# Side-chain substitutions in a nanobody against a helix-turn-helix regulator

The target is a helix-turn-helix transcriptional regulator from Betaproteobacteria: METLTAAELLAALGHESRLSIFRLLVEAGPAGVTASAIGEGLGMAPATLSFHLAHLSRVGLIQGRKEGRFIRYATDYAAMDDLLAFLTRNCCQGSGDCLPRTRAADSIAKRRGSLQKTASRPGTPLTSETETP

The starting binder is a nanobody: QVQLVESGGGLVQAGGSLRLSCAASGISLSGTVRAWYRQDPGKQRALVARINDYMPPEYDDSVKGRFTISRDNAKNTVHLQMNSLKPEDTAVYYCNAYEIIRGEHYWGQGTQVTVSS

Predicted structure:
Amino acid sequence: METLTAAELLAALGHESRLSIFRLLVEAGPAGVTASAIGEGLGMAPATLSFHLAHLSRVGLIQGRKEGRFIRYATDYAAMDDLLAFLTRNCCQGSGDCLPRTRAADSIAKRRGSLQKTASRPGTPLTSETETP
Amino acid sequence: QVQLVESGGGLVQAGGSLRLSCAASGISLSGTVRAWYRQDPGKQRALVARINDYMPPEYDDSVKGRFTISRDNAKNTVHLQMNSLKPEDTAVYYCNAYEIIRGEHYWGQGTQVTVSS
Repeated sequence: METLTAAELLAALGHESRLSIFRLLVEAGPAGVTASAIGEGLGMAPATLSFHLAHLSRVGLIQGRKEGRFIRYATDYAAMDDLLAFLTRNCCQGSGDCLPRTRAADSIAKRRGSLQKTASRPGTPLTSETETP
Repeated sequence: QVQLVESGGGLVQAGGSLRLSCAASGISLSGTVRAWYRQDPGKQRALVARINDYMPPEYDDSVKGRFTISRDNAKNTVHLQMNSLKPEDTAVYYCNAYEIIRGEHYWGQGTQVTVSS
């Protein structure tokens, strides 16, 4: 992804209404949401919503799919993933140690490891009670 | 099966406070629009307050500054703090969840709020 492309995507997201629409569609998943349901969900007038959907679609952050007489919008997850990769690539000179693990898969793996740790007793009392602070 | 269960209604004197609670089962309230509606006898339900995960809460003009809607996604609940109650606030209050993806509304059974002068 080129820096100019990333800047255009970020500029589109740098608006409260467009960011709210995008977040809603990200959480809704690939099946997407009709324009009317987005407007009802966010309390957004149809003309205002159409303006913002057109902007997000033009920069490639969302896609419209015709569904009978309705248009259903979904996030372009590949475009979102590419933007996130661009922003985080080579963090800390490529070490990656400074990145919080915010992806759902990474978070789930960390939570699973914690649960496994609490199911095991830390050290046996007979061998682990000899150290000082 | 989706269930919304309201609690916290009752009789209160004018100027008093009540806290309405709504607990959901069979649906996650995260990603929904949660709302409180009121119904007066012989009228349609009217929006009192609504909250989603993206935008600031919205209130009917008659309750701004007195009522506060809040959510707890971890407990799967939505609340309405009702302060400075007036006799005009007397109504049946309904919890509503609008599931944005499906375009579907779910309703609680309603809880009576009565404000005596």

The site is mostly helical. One stretch of the target presents E16, S20, R23, L24, E27 and A28, and another presents A37, E40, G41 and L42, with V33 and G43 in nearby loops. The nanobody, numbered sequentially, reaches them with all three CDR loops.

All structures and binding changes here are computed, not measured in the laboratory. Each variant is made from and compared with the template, the best design so far.

## Y54L, M55L and Y98L

With Y54L and M55L in CDR2 and Y98L in CDR3, the predicted binding outlook is negative. In the template, Y54 lies against target S20, R23, L24, E27 and L42, hydrogen-bonding to E27 and, through its backbone, to S20. M55 touches target S20 and L42, while Y98 covers E40 and G41 and hydrogen-bonds to E40. Leucine offers neither a ring nor a hydroxyl, which may explain why the variant has no reliable placement.

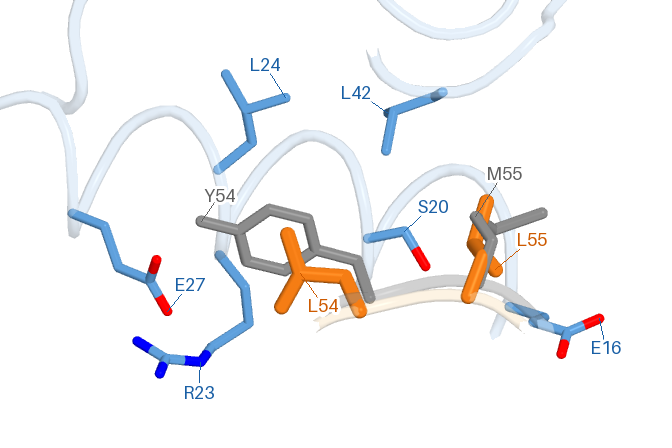
Y54L and M55L near target S20, L24, E27 and L42, with old side chains gray, new ones orange and target residues blue. Only one of the repeated predictions is pictured each time, with dashes for its possible hydrogen bonds; the text counts only contacts that most of the models share.

## Y98P

Y98P greatly worsens predicted affinity, leaving the binding mode uncertain. Proline probably cannot cover target E40 and G41 as tyrosine does, and it may also distort the base of CDR3.

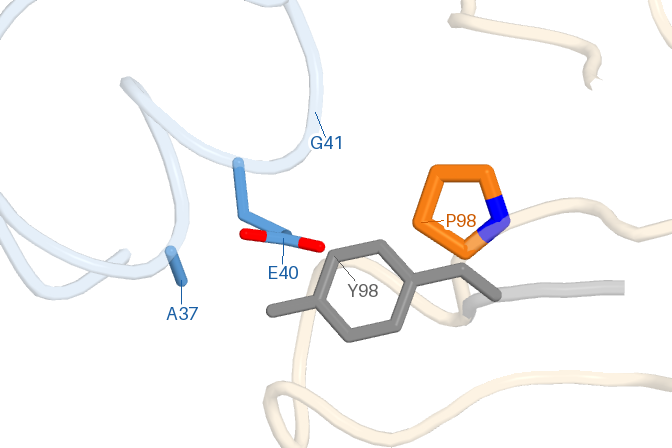
Y98P beside target A37, E40 and G41.

## Y54S, Y98I and I101L

The combination Y54S, Y98I and I101L is predicted to be strongly affinity-reducing. No dependable complex emerges. Both interface tyrosines are gone, plausibly a greater loss than reshaping CDR3 residue 101 at target A28, though the effects cannot be separated.

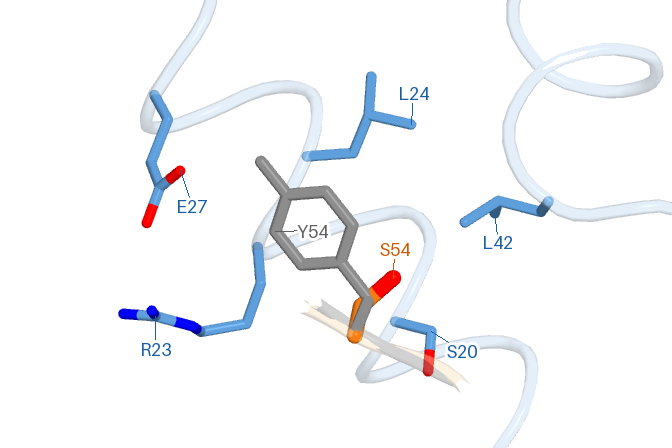
Y54S near target S20, R23, L24, E27 and L42, with the variant laid onto the template's pose.

## V33F, N52L and Y98T

For V33F, N52L and Y98T, the computed outlook is strongly negative, and docking is unresolved. All three original residues meet target G41: V33 of CDR1 and Y98 by packing, N52 of CDR2 by a hydrogen bond to its backbone. Glycine lets a partner approach closely, so a bulky F33 may crowd this spot, while T98 covers less of it.

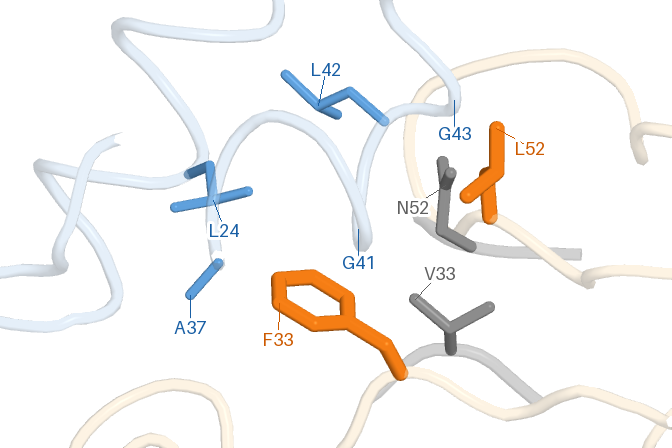
V33F and N52L around target A37, G41 and L42.

## V33A, Y98F and I100V

Together, V33A, Y98F and I100V improve predicted affinity. A33 still touches target G41. F98 gives up the hydrogen bond to target E40 but covers A37 as well as E40 and G41. In CDR3, V100 keeps target L24 and trades A37 and G41 for the target's V33.

Binder R50 loses its hydrogen bonds to the target backbone and rests against G43, while binder H105 adds packing to its hydrogen bond with target E40. Smaller neighbors may let the ring settle more closely. This variant becomes the template.

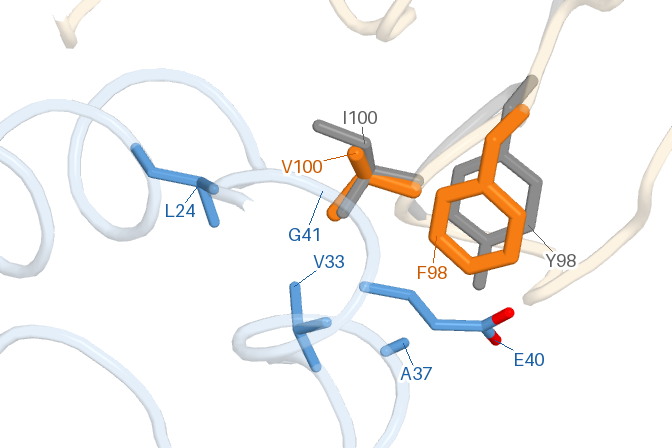
I100V and Y98F among target L24, V33, A37, E40 and G41.

## N52T, F98Y and H105N

N52T, F98Y and H105N form a strongly affinity-reducing set in the prediction, with no credible arrangement on the target. Tyrosine at 98 was accommodated in the starting design, so suspicion falls more on the other two substitutions, which alter the hydrogen-bond partners of target G41 and E40.

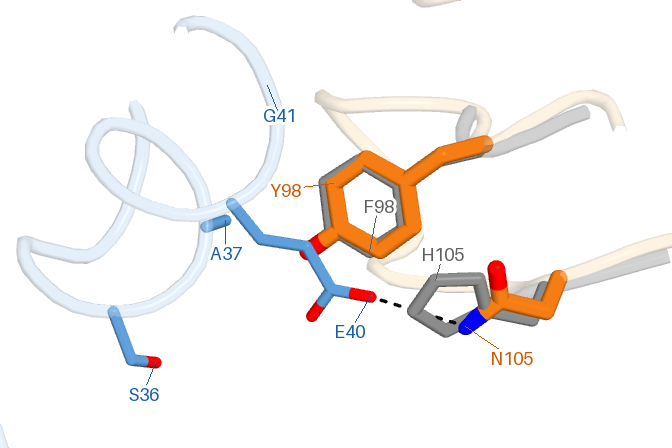
F98Y and H105N near target S36, A37, E40 and G41.

## L29S, T32I and E58D

With L29S, T32I and E58D, the expected outlook is neutral. CDR1 positions 29 and 32 make no lasting target contact before or after, and CDR2 position 58 only grazes target G43. Binder R50 regains a hydrogen bond to the target's E40 backbone, while V100 loses target V33. The template is unchanged.

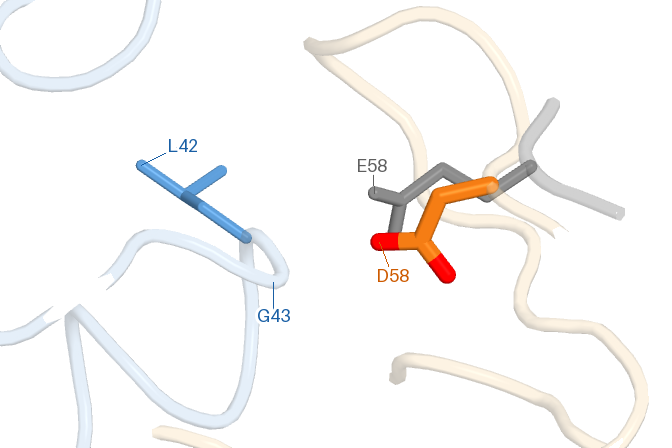
E58D beside target L42 and G43.

## S30N, N52L and Y54W

S30N, N52L and Y54W sharply worsen modelled affinity, and the complex is poorly defined. Binder position 30 lies outside the interface. L52 has no side-chain donor for the target's G41 backbone, and tryptophan, although aromatic, may be too large for the space between target S20, L24 and L42.

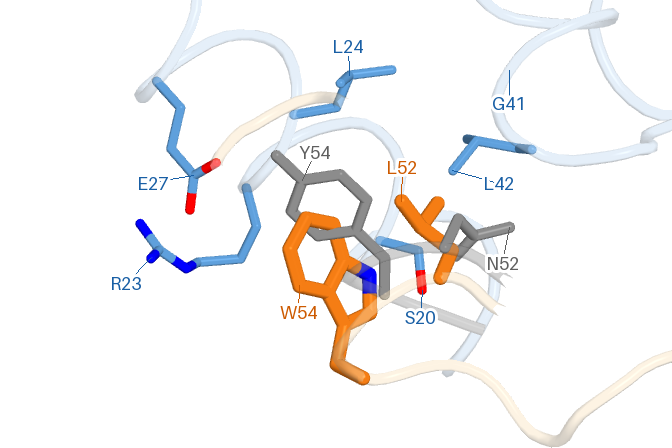
Y54W and N52L near target S20, L24, E27, G41 and L42.

## A33K, M55H and I101W

The prediction classes A33K, M55H and I101W as strongly affinity-reducing and finds no trustworthy orientation. Lysine brings length and charge to the contact with target G41, histidine puts a polar ring by L42, and tryptophan adds bulk at A28. Any of these could disrupt close nonpolar packing.

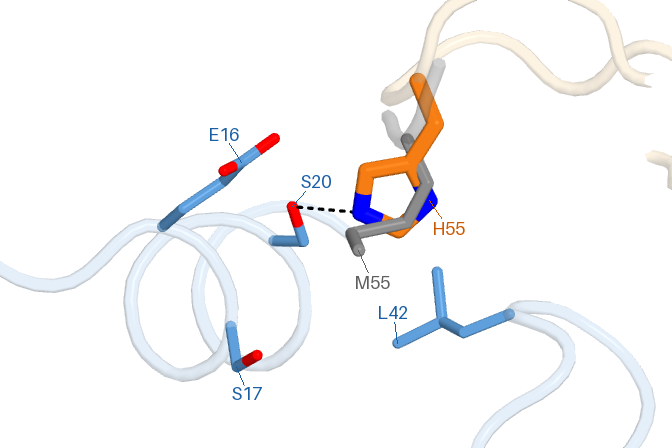
M55H near target E16, S17, S20 and L42.

## S30K, E58D and I101V

S30K, E58D and I101V have a positive predicted outlook. The contacts do not explain it: K30 stays clear of the target, D58 still brushes G43, and V101 touches A28 as isoleucine did. All three substitutions enter the template.

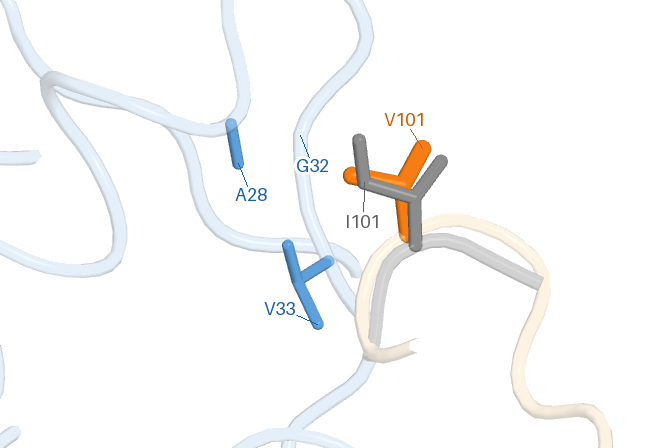
I101V beside target A28, G32 and V33.

## A33Q, Y54K and F98L

Computed affinity is far worse with A33Q, Y54K and F98L. Q33 adds a hydrogen bond to the target's E40 backbone, and K54 forms a salt bridge with E27 while keeping the tyrosine's other partners. However, L98 touches only target E40, giving up A37 and G41, and binder N52 loses contact with target L42. The new polar bonds apparently do not make up for the loss of two rigid rings.

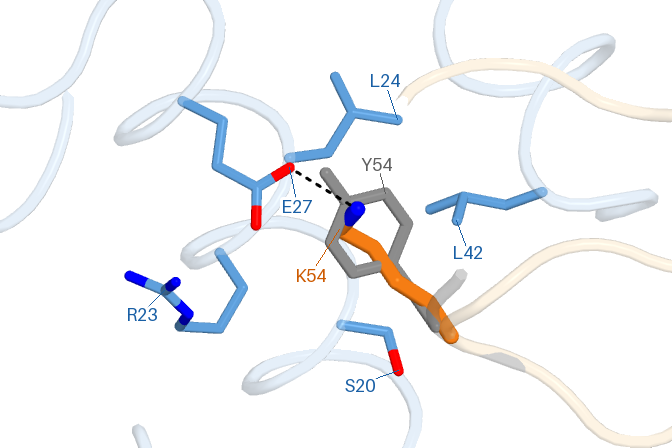
Y54K among target S20, R23, L24, E27 and L42.

## G31I

G31I is predicted to be affinity-enhancing. This CDR1 glycine makes no persistent target contact, whereas isoleucine reaches target E27 and A28. Binder D53 also no longer sits close to the like-charged target E27, although R50 and H105 lose some packing. The gain belongs to this one substitution and probably reflects added nonpolar contact, perhaps with less repulsion. G31I joins the template.

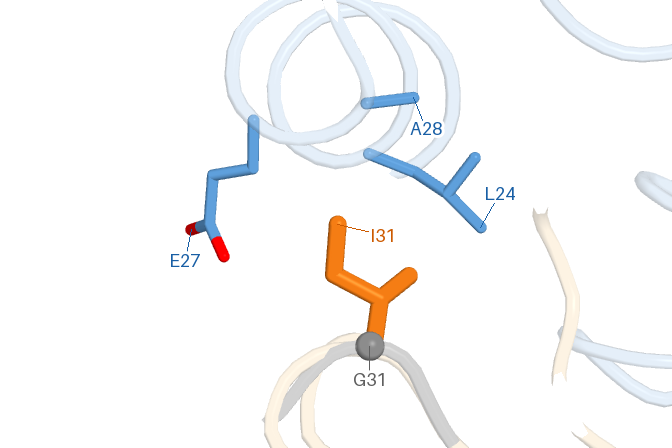
G31I beside target L24, E27 and A28.

## M55L

For M55L alone, the predicted outlook is neutral. Leucine keeps target S20 and L42 and adds E16, while binder N52 loses its hydrogen bond to target G41. The template retains methionine. This tolerance suggests that the first variant suffered mainly from its tyrosine substitutions, though its background differed.

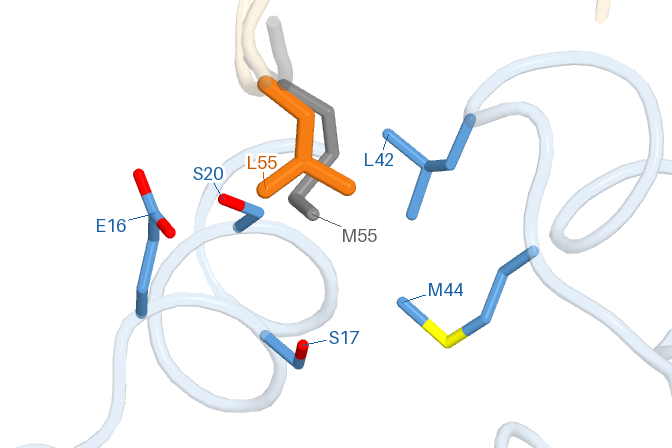
M55L near target E16, S20, L42 and M44.

## R50L, Y54N and D58Y

R50L, Y54N and D58Y worsen expected affinity. In CDR2, L50 rests against target G43, which arginine only skimmed, and Y58 remains marginal. N54 keeps target S20 and L42 but loses R23, L24 and E27, probably because it is too short to span the helix face. Binder P56 gains target E16, and N52 loses its bond to target G41.

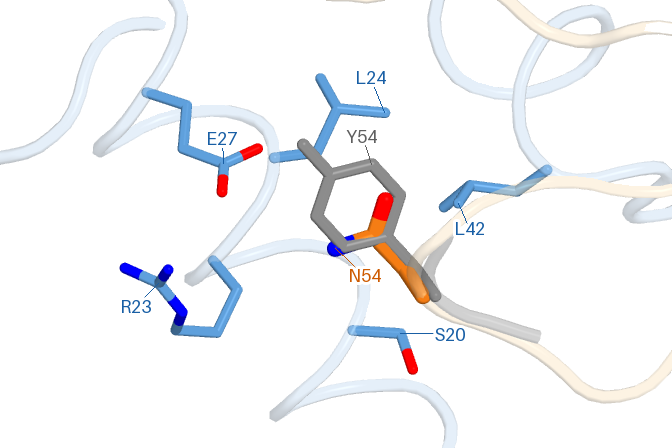
Y54N near target S20, R23, L24, E27 and L42.

## M55L, E99D and V101L

M55L, E99D and V101L are affinity-neutral in the prediction. L55 again adds target E16, and the bond from N52 to target G41 again disappears. CDR3 position 99 stays away from the target, L101 keeps target A28, and H105 regains packing against target E40. These conservative substitutions appear tolerated but are not carried forward.

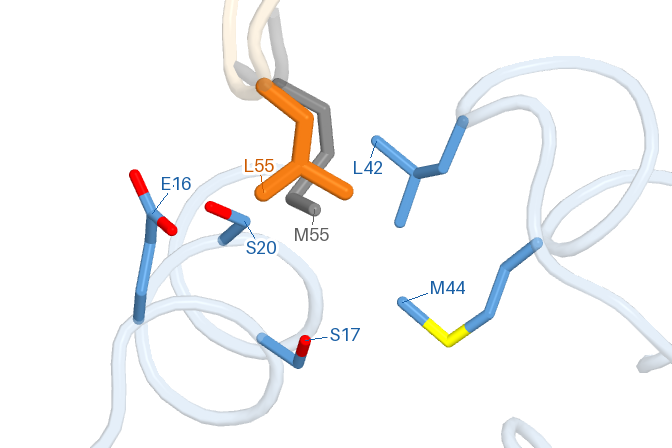
M55L beside target E16, S17, S20 and L42.

## F98A

F98A has a strongly negative predicted outlook. Phenylalanine covers target A37, E40 and G41, whereas alanine holds no stable contact. With nothing else changed, the result indicates that this ring is a main support of the interface.

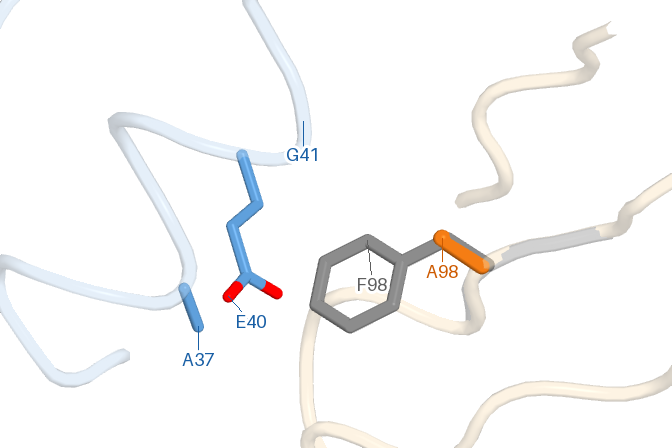
F98A beside target A37, E40 and G41.

## The resulting design

The best design carries S30K, G31I, V33A, E58D, Y98F, I100V and I101V. It is predicted to bind far better than the starting nanobody, with a confidently modelled interface.

Its sequence is: QVQLVESGGGLVQAGGSLRLSCAASGISLKITARAWYRQDPGKQRALVARINDYMPPDYDDSVKGRFTISRDNAKNTVHLQMNSLKPEDTAVYYCNAFEVVRGEHYWGQGTQVTVSS

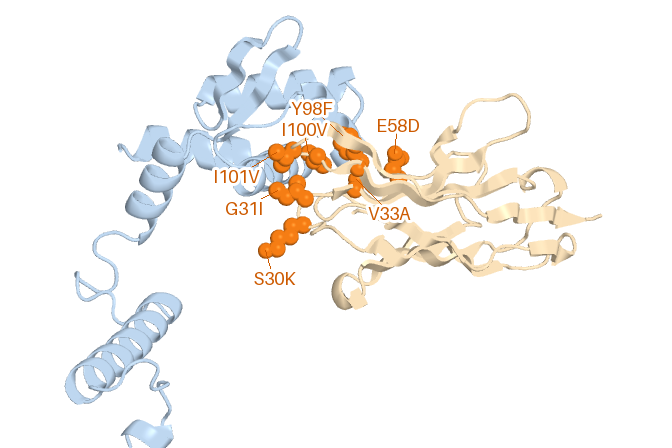
The final complex, with the target pale blue, the binder pale orange and side chains that differ from the start as orange spheres.

## What the target wants

The predictions favor two aromatic anchors. Binder position 98 needs a ring over target A37, E40 and G41, and phenylalanine serves without a hydroxyl. Position 54 favors tyrosine, which spans target S20 to E27 and reaches L42. Every variant replacing it fares worse, although each also carries other substitutions.

Around these anchors, the predictions favor aliphatic side chains: isoleucine at 31 against target E27 and A28, alanine at 33 against G41, methionine or leucine at 55 against S20 and L42, and valine at 100 and 101 against L24, A37 and A28. Binder N52 and H105 are worth keeping as partners for target G41 and E40, although the N52 hydrogen bond can lapse with little net change.

The clearest thing to avoid is alanine or proline at 98. Combinations that put large residues at 33 or 101, or exchange the rings for new polar bonds, are also predicted to bind less well.